Tuning a minibinder against a TlpA family protein disulfide reductase

Target, a TlpA family protein disulfide reductase from Sedimenticola: MQILKLLLLGLLLSLFSPAQGADLILPDLTGKDRALSEFRGKWVLINFWATWCPPCIEEMPELERFHAAHKDKDAMVVGVNMEDIELAELKEFVESMFISYPVLLAPSDGTTVLGRISALPTSLLISPQGELIERRIGSVTEEMIEQMIERHSNDLKQVKNSNN

Starting binder, 69 residues: MSEKKEEYFKKFKKAFKKGLFARYMKDLSEEEREEFVREFVEKALEKDIDNLLEAVVEAYKEFREKYKQ

Predicted starting complex, target first:
């Protein structure tokens, strides 16, 4: 009787698990499919951009500084290009820009498993557990990204404490 | 005159042949492109920009202003 109730409760909790979300799976610059779940354990800033998007290009130093400062500890950047472009051409563009963070290629129609992207640049903040936490349309700075993470990290601590 | 200036010129010249600048500078002669690279390398070093991506983005912004693109 109690064992069955615990099994049913466990099953119900599995049905209401925090979104692991549909995984974002896109080709990298070699044509190999990469999954967002590869980056679990870190905050991930997903930056949607295109080579024809001047504000996307102009914000890249902020993204690069953030990535360089965090990639070996608690956060990283993943660029997602959203245009009809050959992988070889995109690879040459990325290399010519000296981008050091991973870059993936998505279809230009704006449809993603994380929602529709209708403007560039757009950044999505993904938690270490894979949850979409925040969406930002328009350019970001290194400081803005750090503040978003800090704010949501404090909220996670408050949730843990209240569940004691 | 500095290892940094030579390093920037080599890498920026390579970046200039492909990708971003090749598409925006297709109508420039090789001599005009090299002068463009040299000018922006000097400006990047004057501004004490150490990151190559940052230097490329500064050159991109100046190119867009100069050619109103």
């Amino acid at each position: 009787m109690q064992i069955l109730k615990l099994l049913l409760l466990g099953l119900l909790l599995s049905l209401f698990s925090p979104a692991q979300g549909a995984d974002l799976i896109l080709p990298d610059l070699t044509g190999k499919d990469r999954a967002l779940s590869e980056f679990r354990g870190k905050w991930v800033l997903i930056n949607f951009w295109a080579t024809w998007c001047p504000p996307c290009i102009e914000e890249m130093p902020e993204l690069e500084r953030f990535h360089a400062a965090h990639k070996d500890k608690d956060a990283m950047v993943v660029g997602v290009n959203m245009e009809d472009i050959e992988l070889a051409e995109l690879k040459e563009f990325v290399e010519s820009m000296f981008i050091s963070y991973p870059v993936l290629l998505a279809p230009s129609d704006g449809t993603t498993v994380l929602g529709r992207i209708s403007a560039l640049p757009t950044s999505l903040l993904i938690s270490p557990q894979g949850e979409l936490i925040e969406r930002r349309i328009g350019s970001v700075t290194e400081e803005m990204i750090e503040q978003m993470i800090e704010r949501h990290s404090n909220d996670l601590k408050q949730v843990k404490n209240s569940n004691n | 005159m500095s290892e940094k200036k030579e390093e920037y010129f080599k890498k920026f010249k390579k970046a200039f042949k492909k990708g971003l600048f090749a598409r925006y500078m297709k109508d420039l002669s090789e001599e005009e492109r090299e002068e463009f690279v040299r000018e922006f390398v000097e400006k990047a070093l004057e501004k004490d920009i150490d990151n190559l991506l940052e230097a490329v983005v500064e050159a991109y912004k100046e190119f867009r202003e100069k050619y109103k693109q």

The target's site combined hydrophobic residues (P54, I57, M60, P61, F93, M97, F98, I99) with polar and charged ones, including E58, E64, R65 and S96. Binder helix 1 lay against target F93 to F98, while helix 3 ran along P54 to R65 and also reached M97 to I99. All structures and binding effects described here were computed, not measured.

Design 1 combined G19R, L53N, V57I and R64K. Binder G19 grazed target F93 and S96, L53 lay among M60, P61, E64 and M97 to I99, V57 touched target I57, E58 and P61, and R64 paired with E58. Computationally, this binder bound far less favorably than the starting design, which remained the running best. No reliable pose emerged. Arginine may have been too bulky for the glycine's place, but no swap was isolated.

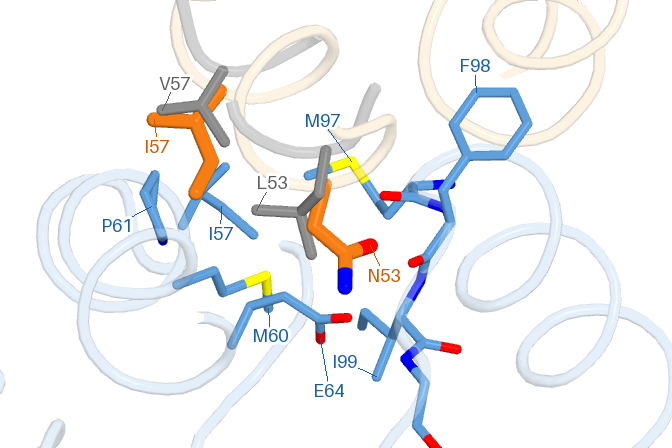
L53N and V57I laid onto the earlier pose near target I57, P61 and F98, with old side chains gray, new ones orange and target residues blue. These views use one predicted model apiece and draw its polar contacts as dashes; a bond that most other predictions lack is treated as absent in the text.

Design 2 carried R23T, L52Q, V56F and R64W. Binder R23 brushed target T51, L52 and V56 rested on F98, V56 also met M97, and R64 touched P54 and E58. The predicted grip was looser than before, and the swaps were dropped. The pose was uncertain, but a polar glutamine and a large ring could both have disturbed the packing around F98.

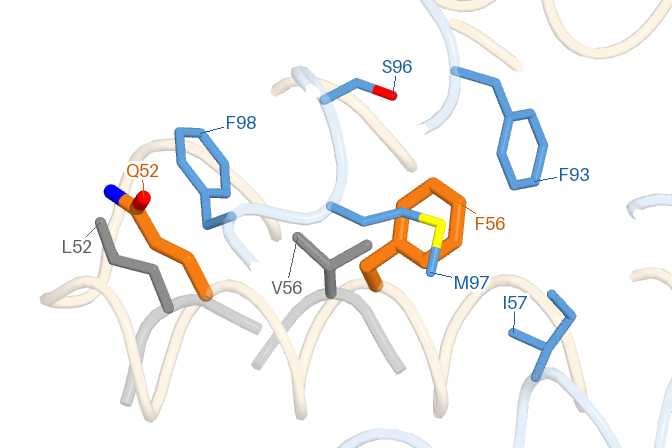
V56F and L52Q beside target M97 and F98.

Design 3 made one swap, Y60W, where the tyrosine lay against target P54 and I57. The computed effect on binding was neutral, so tyrosine stayed. Tryptophan added contact with target E58, while binder V57 lost I57 and E58. The larger ring seemingly traded one set of contacts for another.

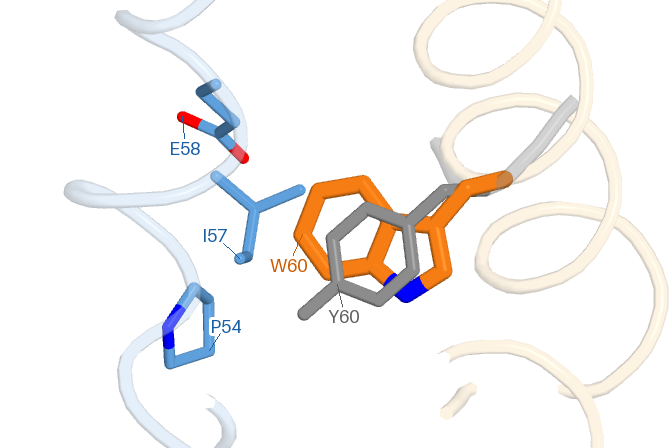
Y60W with target P54, I57 and E58.

Design 4 introduced R64V, replacing an arginine that touched target P54 and formed a salt bridge with E58. The complex was predicted to form about as readily, and the running best stood. Valine made no lasting contact, suggesting that the bridge contributed little, as is common when water competes for the charges.

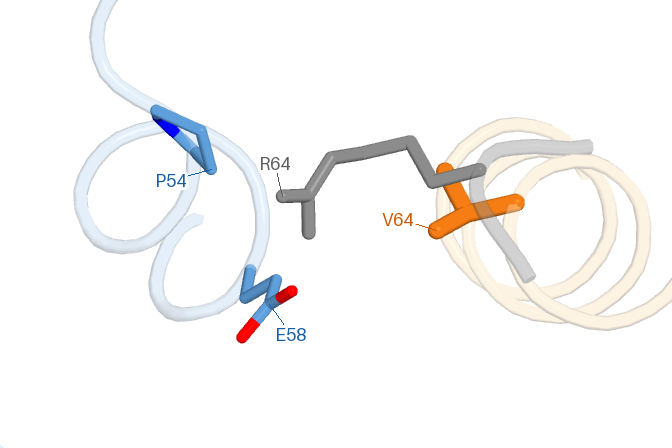
R64V with target P54 and E58.

Design 5 tested L53I at the leucine nestled among target M60, P61, E64, M97, F98 and I99. Predicted affinity stayed near baseline, and the swap was not kept. Isoleucine retained every partner but F98, so the change in branching appeared tolerable.

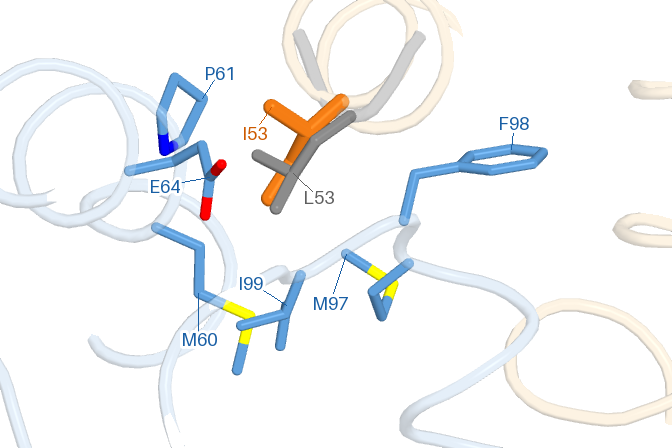
L53I among target M60, P61, E64 and M97 to I99.

Design 6 joined E54A, Y60W and R64G. Binder E54 and R64 formed salt bridges with target R65 and E58, respectively, and Y60 covered P54 and I57. In the model, this binder bound comparably to the running best and did not replace it. Alanine still touched P61 and tryptophan reached E58, but both bridges vanished, implying that neither was essential here.

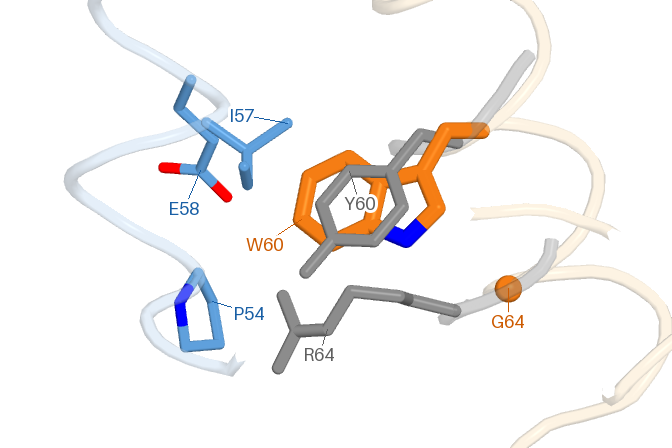
Y60W and R64G near target P54, I57 and E58.

Design 7 combined L20R, L52F and L53I. Binder L20 sat on target F93 and M97, L52 on F98, and L53 between P61 and I99. The predicted grip was much looser, and the design was set aside without a dependable pose. Since L53I alone had been neutral, suspicion fell on the charge placed against hydrophobic residues at 20, or the added bulk at 52.

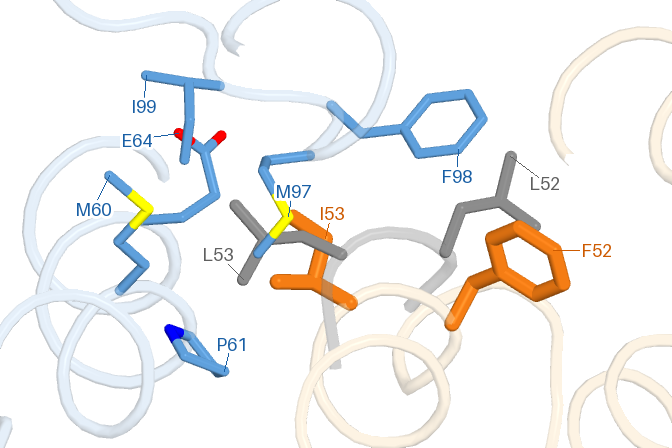
L53I and L52F near target P61, M97 and F98.

Design 8 carried R23L, E54T and K61P. Binder R23 skimmed target T51, E54 met P61 and R65, and K61 leaned on E58. The computed verdict was strongly unfavorable, and nothing was kept. No trustworthy pose was found. Proline lacks the backbone NH that a helix needs, so it may have distorted helix 3.

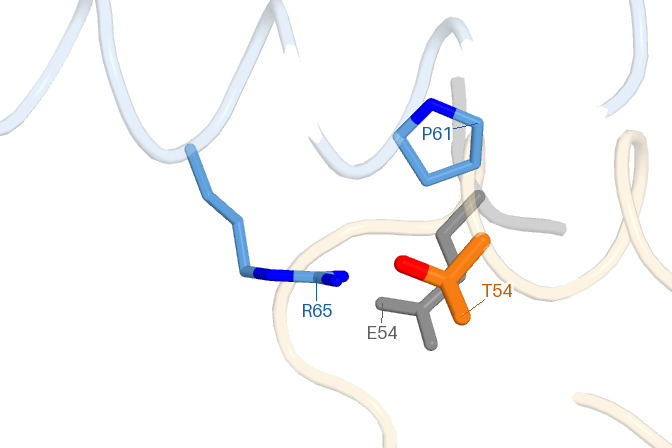
E54T laid onto the earlier pose beside target P61 and R65.

Design 9 made the swaps E54D, Y60E, K61Q and R64Y. Binder E54 paired with target R65, Y60 covered P54 and I57, and K61 and R64 both met E58. The complex was predicted to form far less readily, so the running best held. The pose was unresolved, though replacing a ring with an acid near target E58, while removing two positive charges, plausibly cost packing and added repulsion.

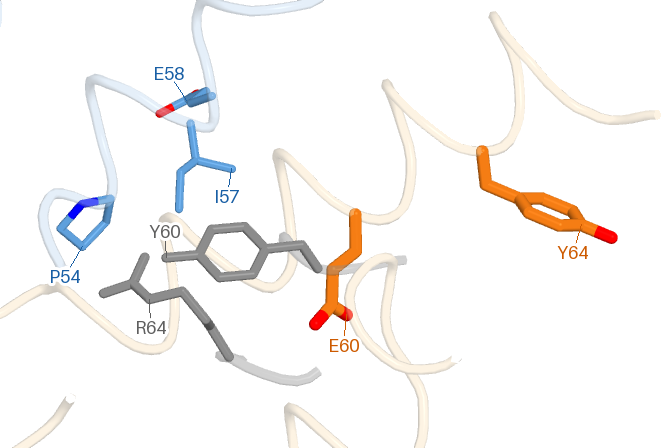
Y60E and R64Y near target P54, I57 and E58.

Design 10 introduced A15T, where alanine touched target S96 and F98. The swap raised predicted affinity, and this became the running best. Threonine stayed against S96 and hydrogen-bonded to its backbone. That bond, which alanine's methyl group cannot make, probably explained the gain.

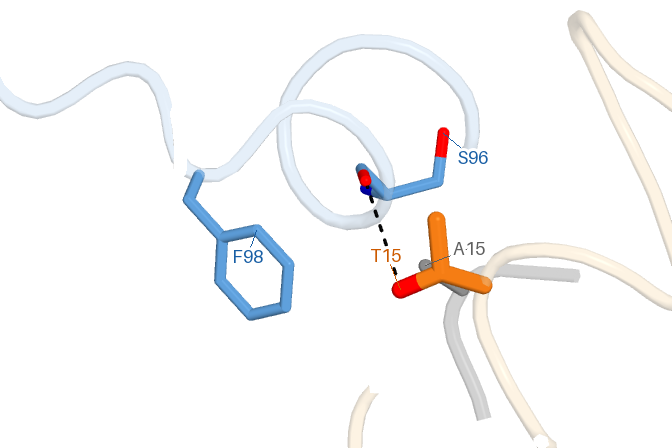
A15T with target S96 and F98.

Design 11 combined F12L, K18A and K61L. Binder F12 rested on target F98, K18 grazed E92, and K61 touched E58. Computationally, it bound far less favorably than the running best and was discarded. L61 still met E58, but L12 and L53 both lost F98, and binder R64 lost its salt bridge. Thinner coverage of F98 may have contributed.

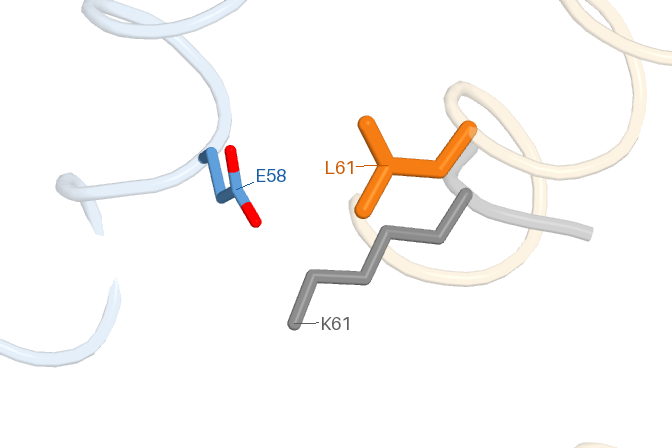
K61L beside target E58.

Design 12 carried K18M, E54I and R64E. Binder K18 lightly touched target E92, while E54 and R64 paired with R65 and E58. The modelled grip was much looser, and the swaps were dropped. M18 gained target E89 and F93, but binder E64 sat close to the like-charged E58, and T15 lost its hydrogen bond. Because removing both bridges had been tolerated, repulsion was a likelier cause than their loss.

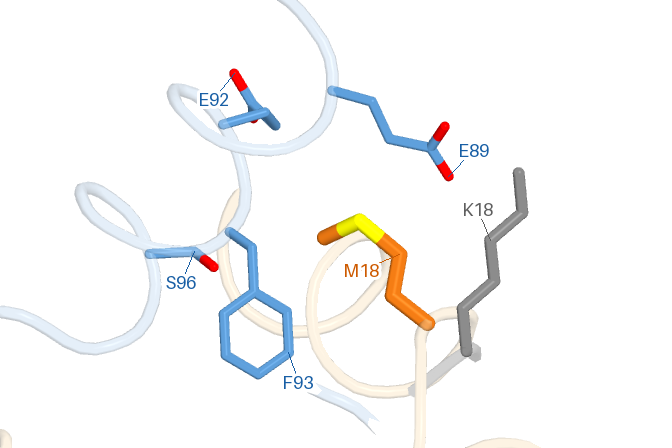
K18M near target E89, E92 and F93, with the old binder laid onto the new pose.

Design 13 joined K11R, F12T and L53A. All three original residues touched target F98, and L53 also reached M60, P61, E64 and I99. The predicted effect was strongly unfavorable, leaving the running best unchanged. R11 only brushed F98, T12 lost it, A53 kept just P61, and T15's hydrogen bond disappeared. These losses, with nothing to offset them, probably added up.

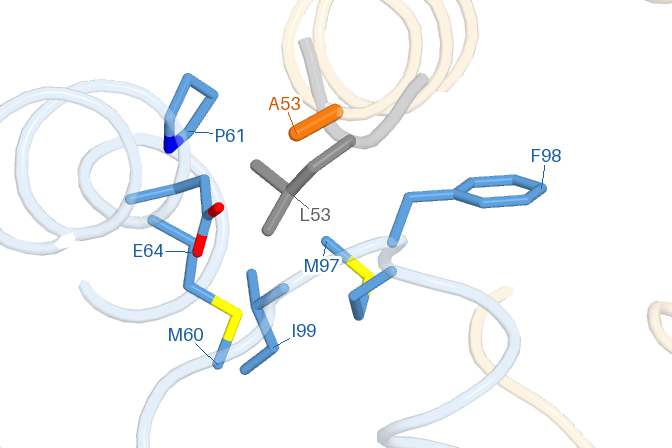
L53A near target M60, P61 and F98.

Design 14 combined F12Y, Y24L, D27N and L53S. Binder F12 touched target F98, L53 lay between P61 and I99, and Y24 and D27 had no stable contacts. The complex was predicted to form more readily, and all four swaps entered the running best. S53 touched only F98, Y12 lost it, and T15 lost its bond to S96. However, binder L20's backbone now hydrogen-bonded to S96, and R23 bonded to T51. Helix 1 may have reseated favorably, though no single swap could be credited.

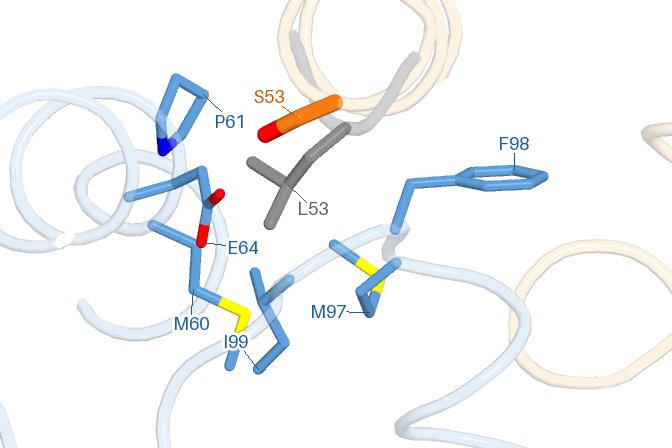
L53S near target M60, P61 and F98.

Design 15 carried K18T, L52A and V57F. Binder K18 lay on target E92, L52 on F98, and V57 on I57, E58 and P61. Predicted affinity fell far below baseline, and none was kept. No convincing pose emerged. Alanine may have left a gap beside F98, while phenylalanine may have crowded the valine's site.

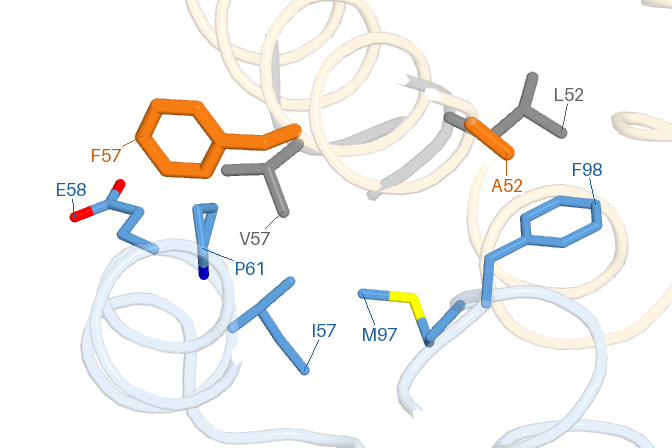
V57F and L52A near target I57, P61 and F98.

Design 16 introduced T15W, L20W, V56H and R64Y. Binder T15 touched target F98, L20 met I57, F93, S96 and M97, V56 met M97 and F98, and R64 paired with E58. In the model, it bound far less favorably than the running best and was rejected. Its placement was uncertain, but several new rings could have overfilled the interface.

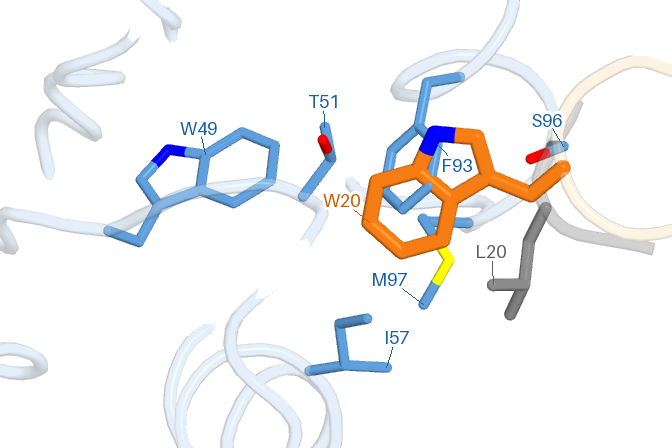
L20W laid onto the earlier pose near target I57, F93 and M97.

Design 17 combined G19F, R23N and Y60E. Binder G19 skimmed target E92, F93 and S96, R23 bonded to T51 and paired with E89, and Y60 covered P54, I57 and E58. The predicted grip was much looser, so the running best stood. With no reliable pose, crowding at 19, lost reach at 23 and an acid near target E58 all remained possible causes.

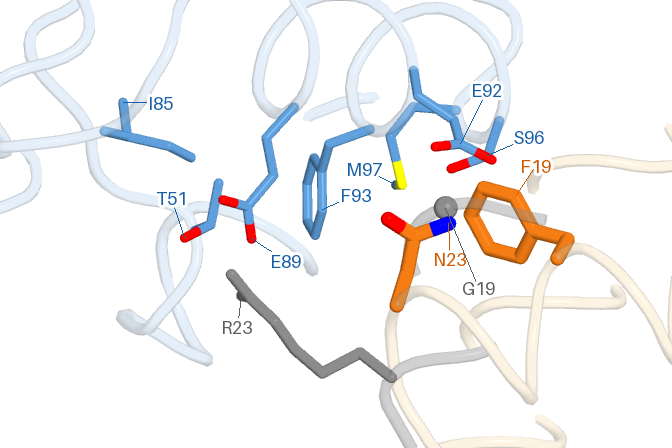
R23N and G19F laid onto the earlier pose near target T51, E89 and F93.

Design 18 carried L28F, S53N and E58L. Binder S53 touched target F98, while the binder's L28 and E58 had no lasting contacts. The computed effect was favorable, and all three swaps joined the running best. N53 reached target M60, E64 and F98 and hydrogen-bonded to the M97 backbone, while binder Y12 regained F98. The longer polar side chain offered a likely explanation, although the other swaps may have helped indirectly. Asparagine had also appeared here in design 1, so its value may depend on the surrounding sequence.

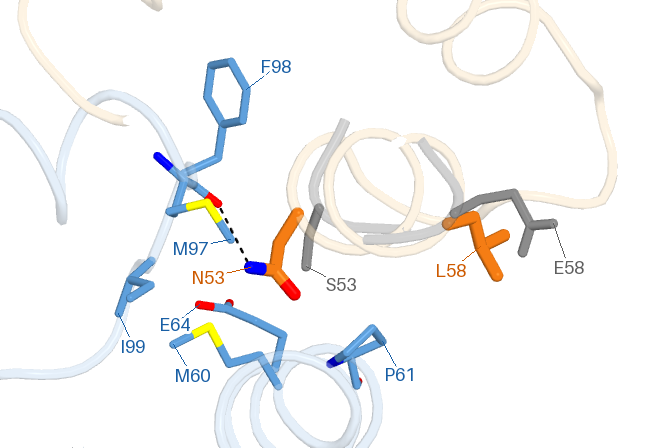
S53N and E58L, with target M60, E64, M97 and F98.

Design 18 was the best overall, with a confidently modelled interface and far better predicted binding than the start. It carried F12Y, A15T, Y24L, D27N, L28F, L53N and E58L.

Final binder: MSEKKEEYFKKYKKTFKKGLFARLMKNFSEEEREEFVREFVEKALEKDIDNLNEAVVLAYKEFREKYKQ

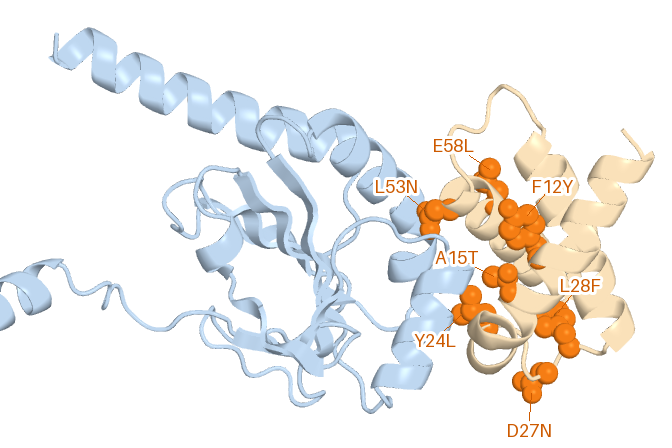
The final complex, with the target pale blue, the binder pale orange and side chains that differ from the start as orange spheres.

For this target, the predictions favored hydrophobic cover over F93, M97 and F98, supplied by binder L20, L24, L52 and V56 and aromatic rings at 12, 16 and 40. On helix 3, they favored valine at 57 and an aromatic at 60 against target I57. Polar groups suited places where they could reach the target's backbone: threonine at 15 helped on its own, although its bond did not persist, and the best design bonded N53 to M97 and L20's backbone to S96. Binder R23 added a hydrogen bond to T51 and salt bridges to E83 and E89, whereas the bridges from 54 and 64 appeared dispensable.

The predictions argued against acids near target E58, proline within helix 3, and bulky or charged replacements at binder 19, 20, 56 and 57. Those warnings came from combined swaps, so each remains an inference.